The target was a DUF1330 domain-containing protein from Pelistega ratti, possibly represented here by a single domain. Its site was largely helical, comprising a stretch from proline, alanine and polar residues through to valine and leucine, together with an arginine and a valine further along the chain. The binder was an antibody Fv with a heavy chain (HC) and a light chain (LC), each numbered sequentially rather than by an antibody convention. All structures and binding effects were computed, and none was measured experimentally.

Target sequence: MAAYIVMHIEVSNPAQYEQYKVLSSLAMKAHDAKILVRGGEEIVLEGESLKRTVIMEFPSVKAAQSFYHSSQYRRARNVREGAAKVDMCIIQGI

Starting design: VH: QVQLTESGPGLVAPSQSLSITCTVSGFSLTDKFVHWVRQPPGKGLEWLVVILYKDQPSYNSALKSRLSISKDNSKSQVFLKMNSLQTDDTAMYYCARGAQLAYWGQGTTLTVSS VL: DIELTQSPATLSVTPGDSVSLSCRASQSVDTLLHWYQQKSHESPRLLIKYEDLPESGIPSRFSGSGSGTDFTLSINSVETEDFGMYFCQQSKFNTYTFGGGTKLEIK

Predicted complex (target, then binder):
């Protein structure tokens, strides 16, 4: 059963966030993440904008957790510090 | 193929202003960072400025009062202006693209001489 | 502002030697430290990005290490095409300061 990381990001420092994206891309490759959405165009149907959205697919919740806590993604998260407000979760798929 | 090409006046008198252009191809300016970097003859690299994809520039603090950067997305051009030129502004001027400056132009020489 | 100090200013070596070039930052730049090569009459070339990640097409004899304030570019078995200038550069907080450079020259 696949699992998903869903992120909503409000970027405050674009130059620093671009550097995070380079490092996070390497972590995604190292952990077999399948990128389904990465800052795609948003059409707001109800409520307010969710800002930038990223959706990644993993083989399992355990794989998604391993990605998040990995040394590769920890390096990316450190670079992101102070450059964006991030809401991020793992969701079990059906 | 990504390319950047600088063009400028070559020779300028002291106290005048510099205007140089970076013409790009193979990518859109609407989603990339472009930098200006200079190198005085026989010396190291000095970063000058970056223009971000939302037109918010970041300048070298020592030169900020004399520099401005702008772009024209429809012409694929980035412009650098520098006021109050002195002889120590003589250098090769490069434009470069990316958060890590992976792509560079060939440079254009500016000589500031009376 | 963040200052980068490169040492030594000049390295004189014979092809086949292995060398290390140092870059020290005045404050932590985290992993946001990059290395460039510049040969005579050429534009700079990105070698290593983000401390230790080779740019595409860079020979495996080039490697980066370090973190925070102390960084090293290593060249294992220098080849004749490697002679030239080497610059470190940081990219923390929208500033892109270069170091003063190290000249790698033939002994």
């Amino acid at each position: 059963m696949a699992a998903y990381i869903v992120m909503h990001i409000e970027v405050s420092n674009p130059a620093q966030y671009e550097q995070y994206k380079v490092l996070s891309s390497l972590a995604m490759k190292a952990h077999d993440a399948k990128i389904l959405v990465r800052g795609g165009e948003e059409i707001v149907l109800e409520g307010e904008s969710l800002k930038r959205t990223v959706i990644m697919e993993f083989p399992s919740v355990k794989a998604a957790q391993s990605f998040y806590h990995s040394s590769q993604y920890r390096r990316a998260r450190n670079v992101r510090e102070g450059a964006a407000k991030v809401d991020m979760c793992i969701i079990q798929g059906i | 193929q990504v390319q950047l090409t600088e063009s400028g006046p070559g020779l300028v008198a002291p106290s005048q202003s510099l205007s140089i252009t970076c013409t790009v191809s193979g990518f859109s300016l609407t989603d990339k960072f472009v930098h200006w970097v200079r190198q005085p003859p026989g010396k190291g690299l000095e970063w000058l400025v970056v223009i971000l994809y939302k037109d918010q520039p970041s300048y070298n603090s020592a030169l900020k009062s004399r520099l401005s950067i702008s772009k024209d997305n429809s012409k694929s051009q980035v412009f650098l202006k520098m006021n109050s030129l002195q002889t120590d502004d003589t250098a090769m001027y490069y434009c470069a693209r990316g958060a890590q400056l992976a792509y560079w132009g060939q440079g254009t020489t500016l000589t500031v001489s009376s | 502002d963040i200052e980068l100090t490169q040492s030594p200013a000049t390295l004189s070596v014979t092809p086949g030697d292995s060398v290390s070039l140092s870059c020290r930052a005045s404050q932590s730049v985290d992993t946001l430290l990059h290395w460039y090569q510049q040969k005579s009459h050429e534009s700079p070339r990105l070698l290593i990005k983000y401390e230790d990640l080779p740019e595409s097409g860079i020979p495996s004899r080039f490697s980066g290490s370090g973190s925070g304030t102390d960084f090293t570019l290593s060249i294992n078995s220098v080849e004749t095409e490697d002679f030239g200038m080497y610059f470190c550069q940081q990219s923390k907080f929208n500033t892109y300061t270069f170091g003063g450079g190290t000249k790698l020259e033939i002994k």

In the starting model, HC F33, L52 and Y53 lay against target P14, A15 and E18. LC L32, Y50 and L53 covered target Q19, V22, L23, L26 and V79, while LC T31 rested on target R75. LC D52 formed a salt bridge with that arginine, and LC S91 hydrogen-bonded to target Q19. Each round mutated the best design so far, called the reference, and was compared with it.

In round 1, LC T31W/N94Y was far inferior by the score. T31 in CDR-L1 had rested on target R75, and N94 in CDR-L3 had grazed target N13 and A15. The variant could not be placed reliably on the target. Either aromatic ring may have been too bulky, but their effects could not be separated.

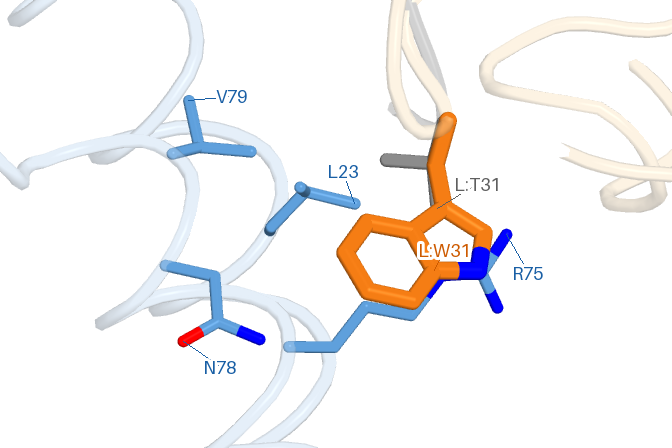
LC T31W is shown near target L23, R75, N78 and V79, with the old side chain gray, the new one orange and target residues blue. These views use one predicted model apiece and draw its polar contacts as dashes; only those that persist from model to model count as bonds in the text.

Round 2 introduced LC Y50D, which was predicted to diminish binding sharply. This CDR-L2 tyrosine had spread across target Q19, V22 and L23, and without it no dependable binding mode emerged. Aspartate probably covered too little of this mostly nonpolar patch while bringing a charge into it.

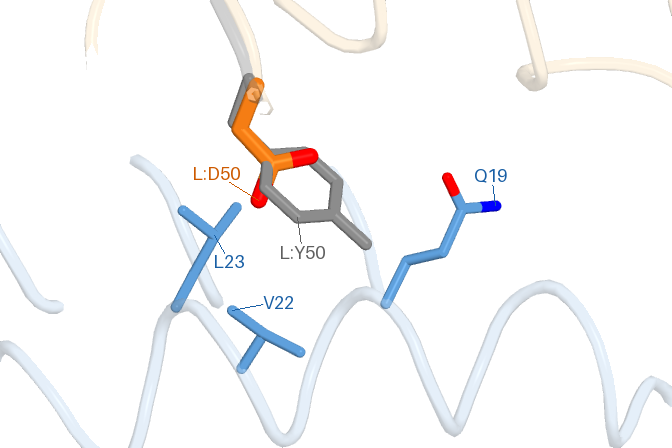
LC Y50D is overlaid on the earlier pose beside target Q19, V22 and L23.

LC L53I, in round 3, scored about level with the reference and was not kept. Both isomers lay against target L26, suggesting that this CDR-L2 position accepted either aliphatic shape.

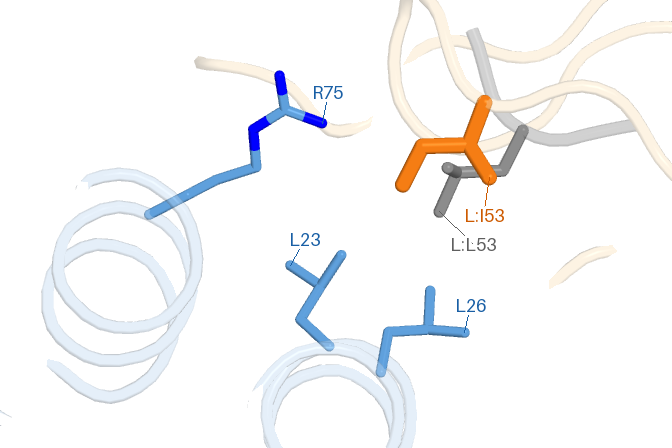
LC L53I is shown with target L23, L26 and R75.

In round 4, LC L32K/N94W underperformed severely in silico. L32 in CDR-L1 had fitted against target Q19 and V79, whereas N94 had only skirted target N13 and A15. The new complex was too uncertain to interpret. A charge beside the valine or a large ring at position 94 could each have been responsible.

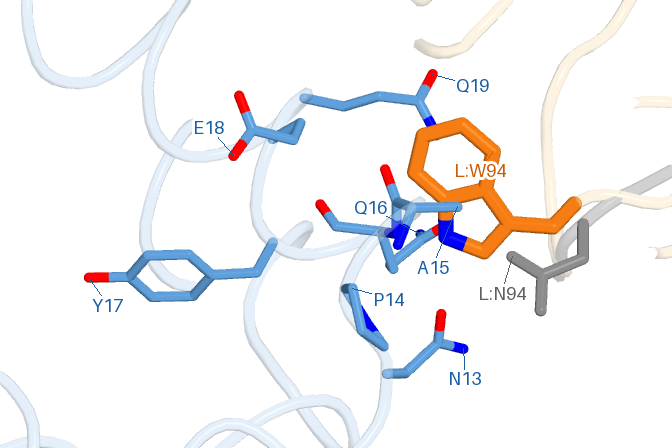
LC N94W is overlaid on the earlier pose beside target N13 through Q19.

Round 5 combined HC Q100E with LC T31V, and the variant was expected to be a stronger binder. In CDR-H3, glutamate kept a faint contact with target V22 but lost the one glutamine had made with Q19. At LC 31, valine exchanged threonine's packing on target R75 for light contacts with L23, R75 and V79. Replacing a hydroxyl with a methyl may have suited those surroundings, although the contacts did not clearly explain the gain. Both mutations entered the reference.

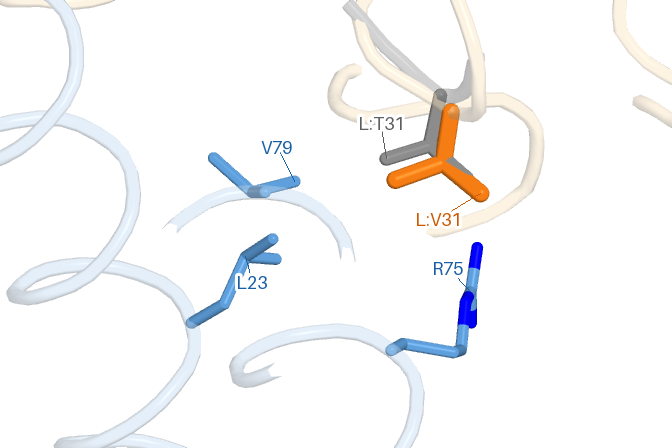
LC T31V is shown with target L23, R75 and V79.

HC Y53K, in round 6, left predicted binding essentially unchanged. In the reference, this CDR-H2 tyrosine lay against target E18 and hydrogen-bonded to it. Lysine formed a salt bridge with E18 but also approached the positive target K21, so attraction and repulsion may have offset each other. Tyrosine stayed.

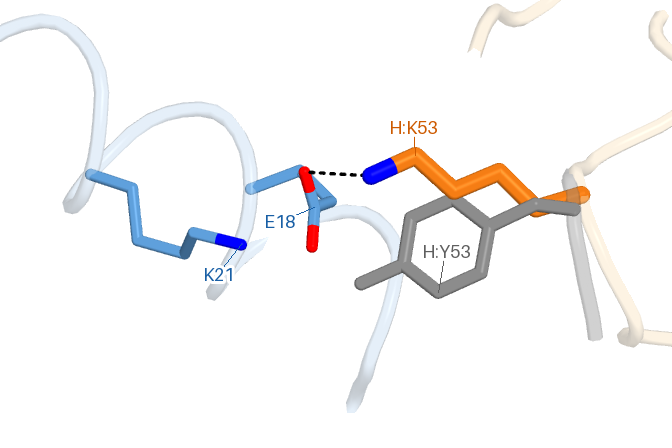
HC Y53K is shown with target E18 and K21.

In round 7, LC Y96W outperformed the reference in silico and was adopted. The CDR-L3 tyrosine had brushed target A15 and Q19, and tryptophan brushed only A15. These slight contacts did not account for the improvement.

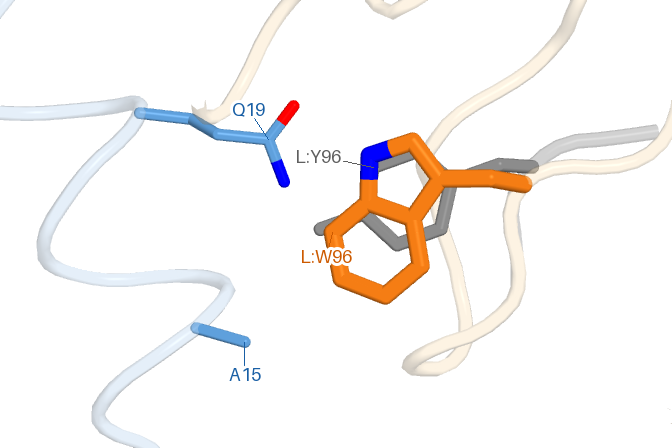
LC Y96W is shown with target A15 and Q19.

Round 8 tested LC Y50R/N94D, which was expected to be a much weaker binder. Y50 had covered target Q19, V22 and L23 and made a backbone hydrogen bond with R75; N94 had lain at the fringe of target N13, A15 and Q16. No trustworthy pose remained. The result echoed round 2 in suggesting that charge suited position 50 poorly, although N94D may have contributed.

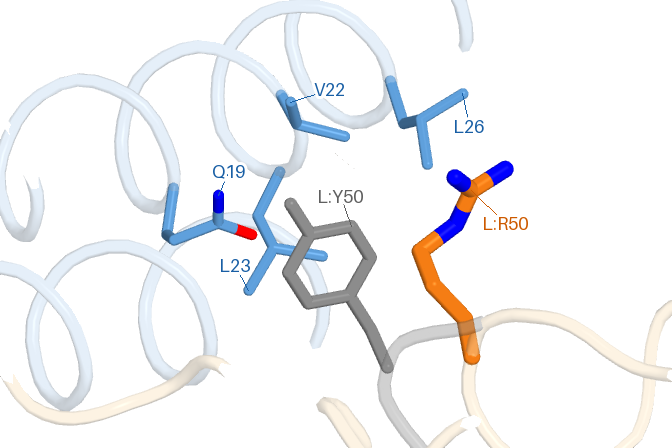
LC Y50R is shown with target Q19, V22, L23 and L26.

HC F33G/Y53K, in round 9, was inferior by the score. Glycine abolished the packing of the CDR-H1 phenylalanine against target A15 and E18. K53 again paired with target E18 near K21, and LC N94 gained a hydrogen bond to target N13. Because Y53K alone had been neutral in an earlier reference, loss of the ring was the likelier cause.

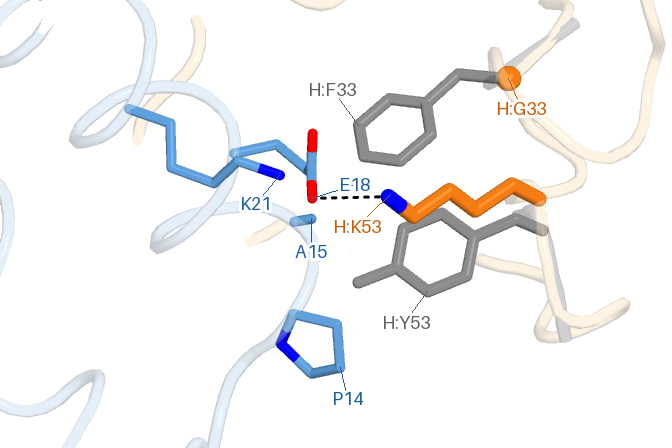
HC F33G/Y53K is shown with target P14, A15, E18 and K21.

In round 10, LC L32F/S91A was predicted to diminish binding greatly. L32 had contacted target Q19 and V79, and S91 in CDR-L3 had held Q19 through hydrogen bonds, including one involving backbone. The variant had no well-defined position on the target. Phenylalanine may have crowded the site, and alanine lacked serine's hydroxyl, but neither mutation was tested alone.

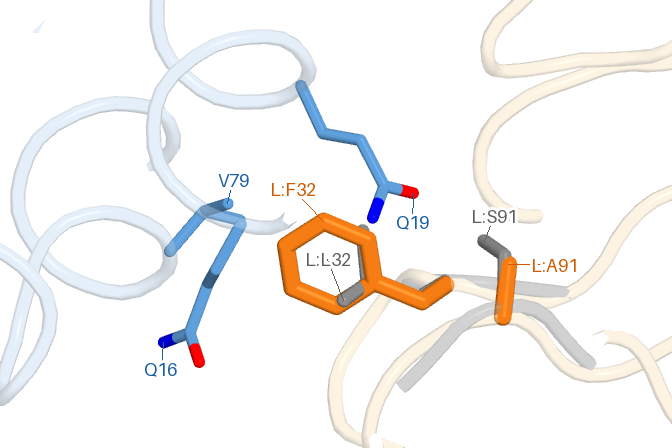
LC L32F/S91A is overlaid on the earlier pose beside target Q16, Q19 and V79.

Round 11 paired HC Y53K with LC L53I, a combination predicted to boost binding. Lysine replaced tyrosine's hydrogen bond to target E18 with a salt bridge and preserved the packing there, though it remained near K21. Isoleucine settled against target L26, where leucine had by then made only glancing contacts with L23, L26 and R75. LC N94 also gained a hydrogen bond to target N13. Each mutation had been neutral alone, so the benefit may have depended on their combination or on mutations acquired since. Both were carried forward.

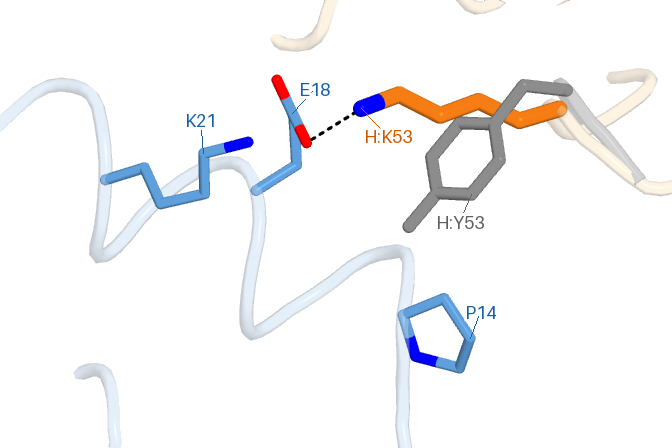
HC Y53K is shown with target P14, E18 and K21.

In round 12, HC E100D with LC Y50F underperformed in silico. Aspartate, like glutamate, scarcely reached target V22. Phenylalanine still covered target Q19, V22 and L23, but the backbone hydrogen bond with R75 disappeared, as did the packing of LC L32 on Q19. The ring seemed sufficient to preserve the pose, and the tyrosine hydroxyl may have added to it, although E100D could also have caused the decline.

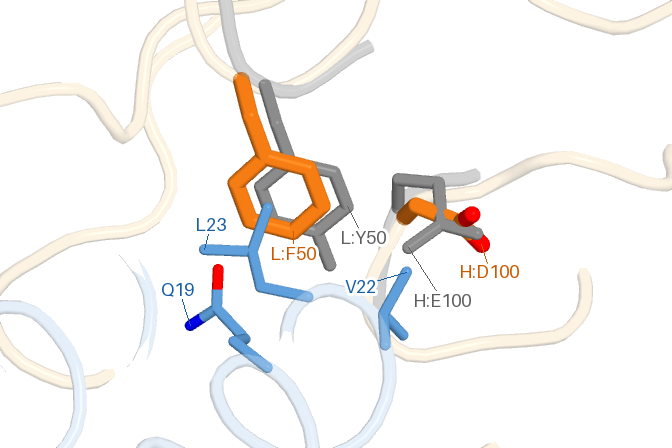
LC Y50F and HC E100D are shown with target Q19, V22 and L23.

LC H34N/S91L, in round 13, was far inferior by the score. H34 in CDR-L1 had lightly touched target Q19, the residue hydrogen-bonded by S91. The mutated Fv could not be positioned with confidence. As in round 10, loss of the serine hydroxyl was a plausible but unisolated cause.

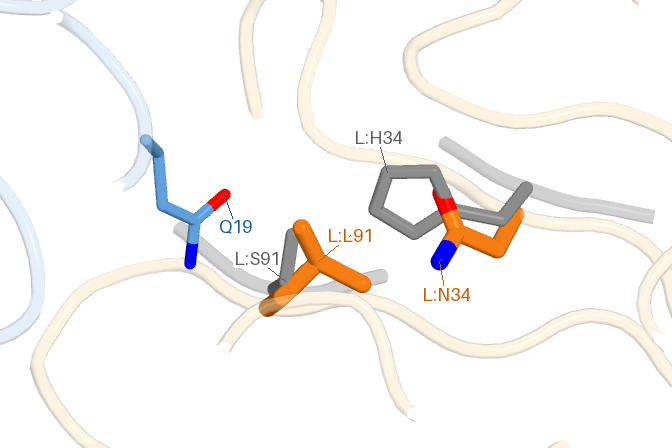
LC H34N/S91L is shown with target Q19.

Round 14 introduced LC L32Y/H34R, and a much weaker binder was expected. Both original residues had bordered target Q19, with L32 also reaching V79. No reliable arrangement of the complex was found, perhaps because the larger side chains crowded the glutamine.

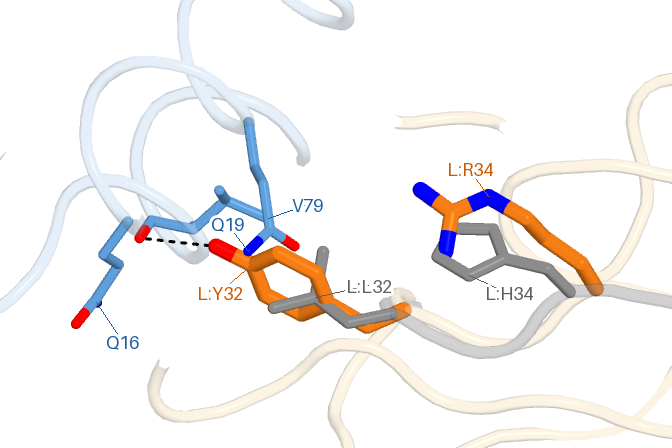
LC L32Y/H34R is shown with target Q16, Q19 and V79.

In round 15, HC K53R was predicted to diminish binding. Lysine's salt bridge and packing with target E18 gave way to a marginal contact, and LC V31 lost its packing on target R75. Arginine kept the charge, but its longer, broader side chain apparently fitted the glutamate less well.

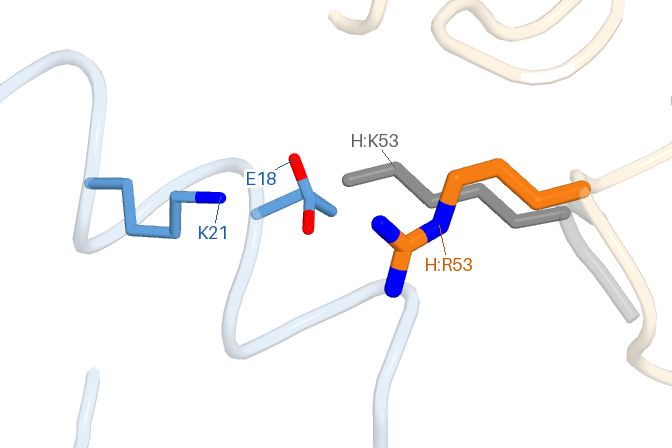
HC K53R is shown with target E18 and K21.

HC L52M with LC V31I, in round 16, was superior by the score and became the reference. In CDR-H2, methionine lay against target A15, which leucine had only grazed. Isoleucine extended valine's packing on target R75 to L23 and V79. Both mutations plausibly filled space with nonpolar atoms, but their shares of the gain were unknown.

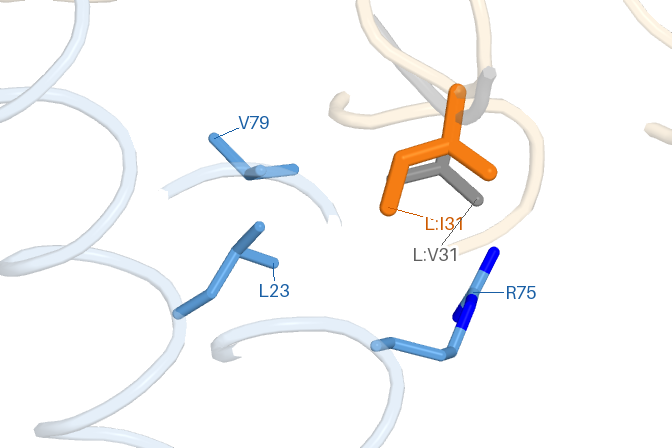
LC V31I is shown with target L23, R75 and V79.

In round 17, LC E51A made no appreciable difference in silico and was not retained. The CDR-L2 glutamate had only skimmed target R75, and alanine made no consistent target contact. Being near an opposite charge had apparently contributed little.

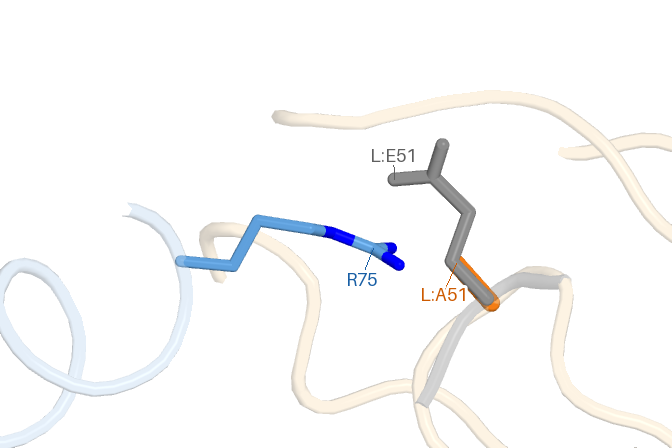
LC E51A is shown with target R75.

The best design was therefore the reference from round 16, carrying HC L52M/Y53K/Q100E and LC T31I/L53I/Y96W. It was far superior to the starting design by the score, and its interface was modelled with confidence.

Final design: VH: QVQLTESGPGLVAPSQSLSITCTVSGFSLTDKFVHWVRQPPGKGLEWLVVIMKKDQPSYNSALKSRLSISKDNSKSQVFLKMNSLQTDDTAMYYCARGAELAYWGQGTTLTVSS VL: DIELTQSPATLSVTPGDSVSLSCRASQSVDILLHWYQQKSHESPRLLIKYEDIPESGIPSRFSGSGSGTDFTLSINSVETEDFGMYFCQQSKFNTWTFGGGTKLEIK

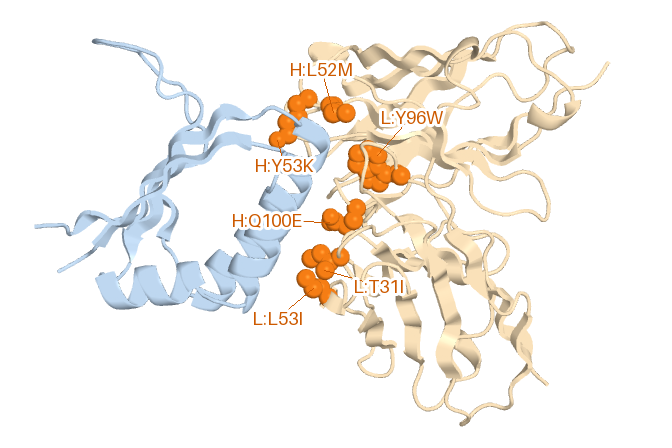
The final complex is shown with the target pale blue, the binder pale orange and side chains that differ from the start as orange spheres.

The predictions favored a closely fitted light-chain surface around target Q19. This meant tyrosine at LC 50 across Q19, V22 and L23, leucine at LC 32 against Q19 and V79, and a small hydrogen-bonding serine at LC 91. Branched aliphatic side chains suited LC 31, facing target L23, R75 and V79, and LC 53, facing L26. On the heavy chain, the preferred design placed an aromatic ring at 33 and methionine at 52 against target A15, with lysine at 53 paired to E18. HC A99 lay against target E18 and Q19, and LC D52 bridged to R75, though neither was varied. LC N94 hydrogen-bonded to target N13, and tryptophan was favored at LC 96 for reasons the contacts left unclear.

The predictions argued most directly against aspartate at LC 50 and arginine at HC 53. Evidence from paired mutations also discouraged removing the HC F33 ring or the LC S91 hydroxyl, placing tryptophan at LC 31, and introducing aromatic or charged residues at LC 32 or 94.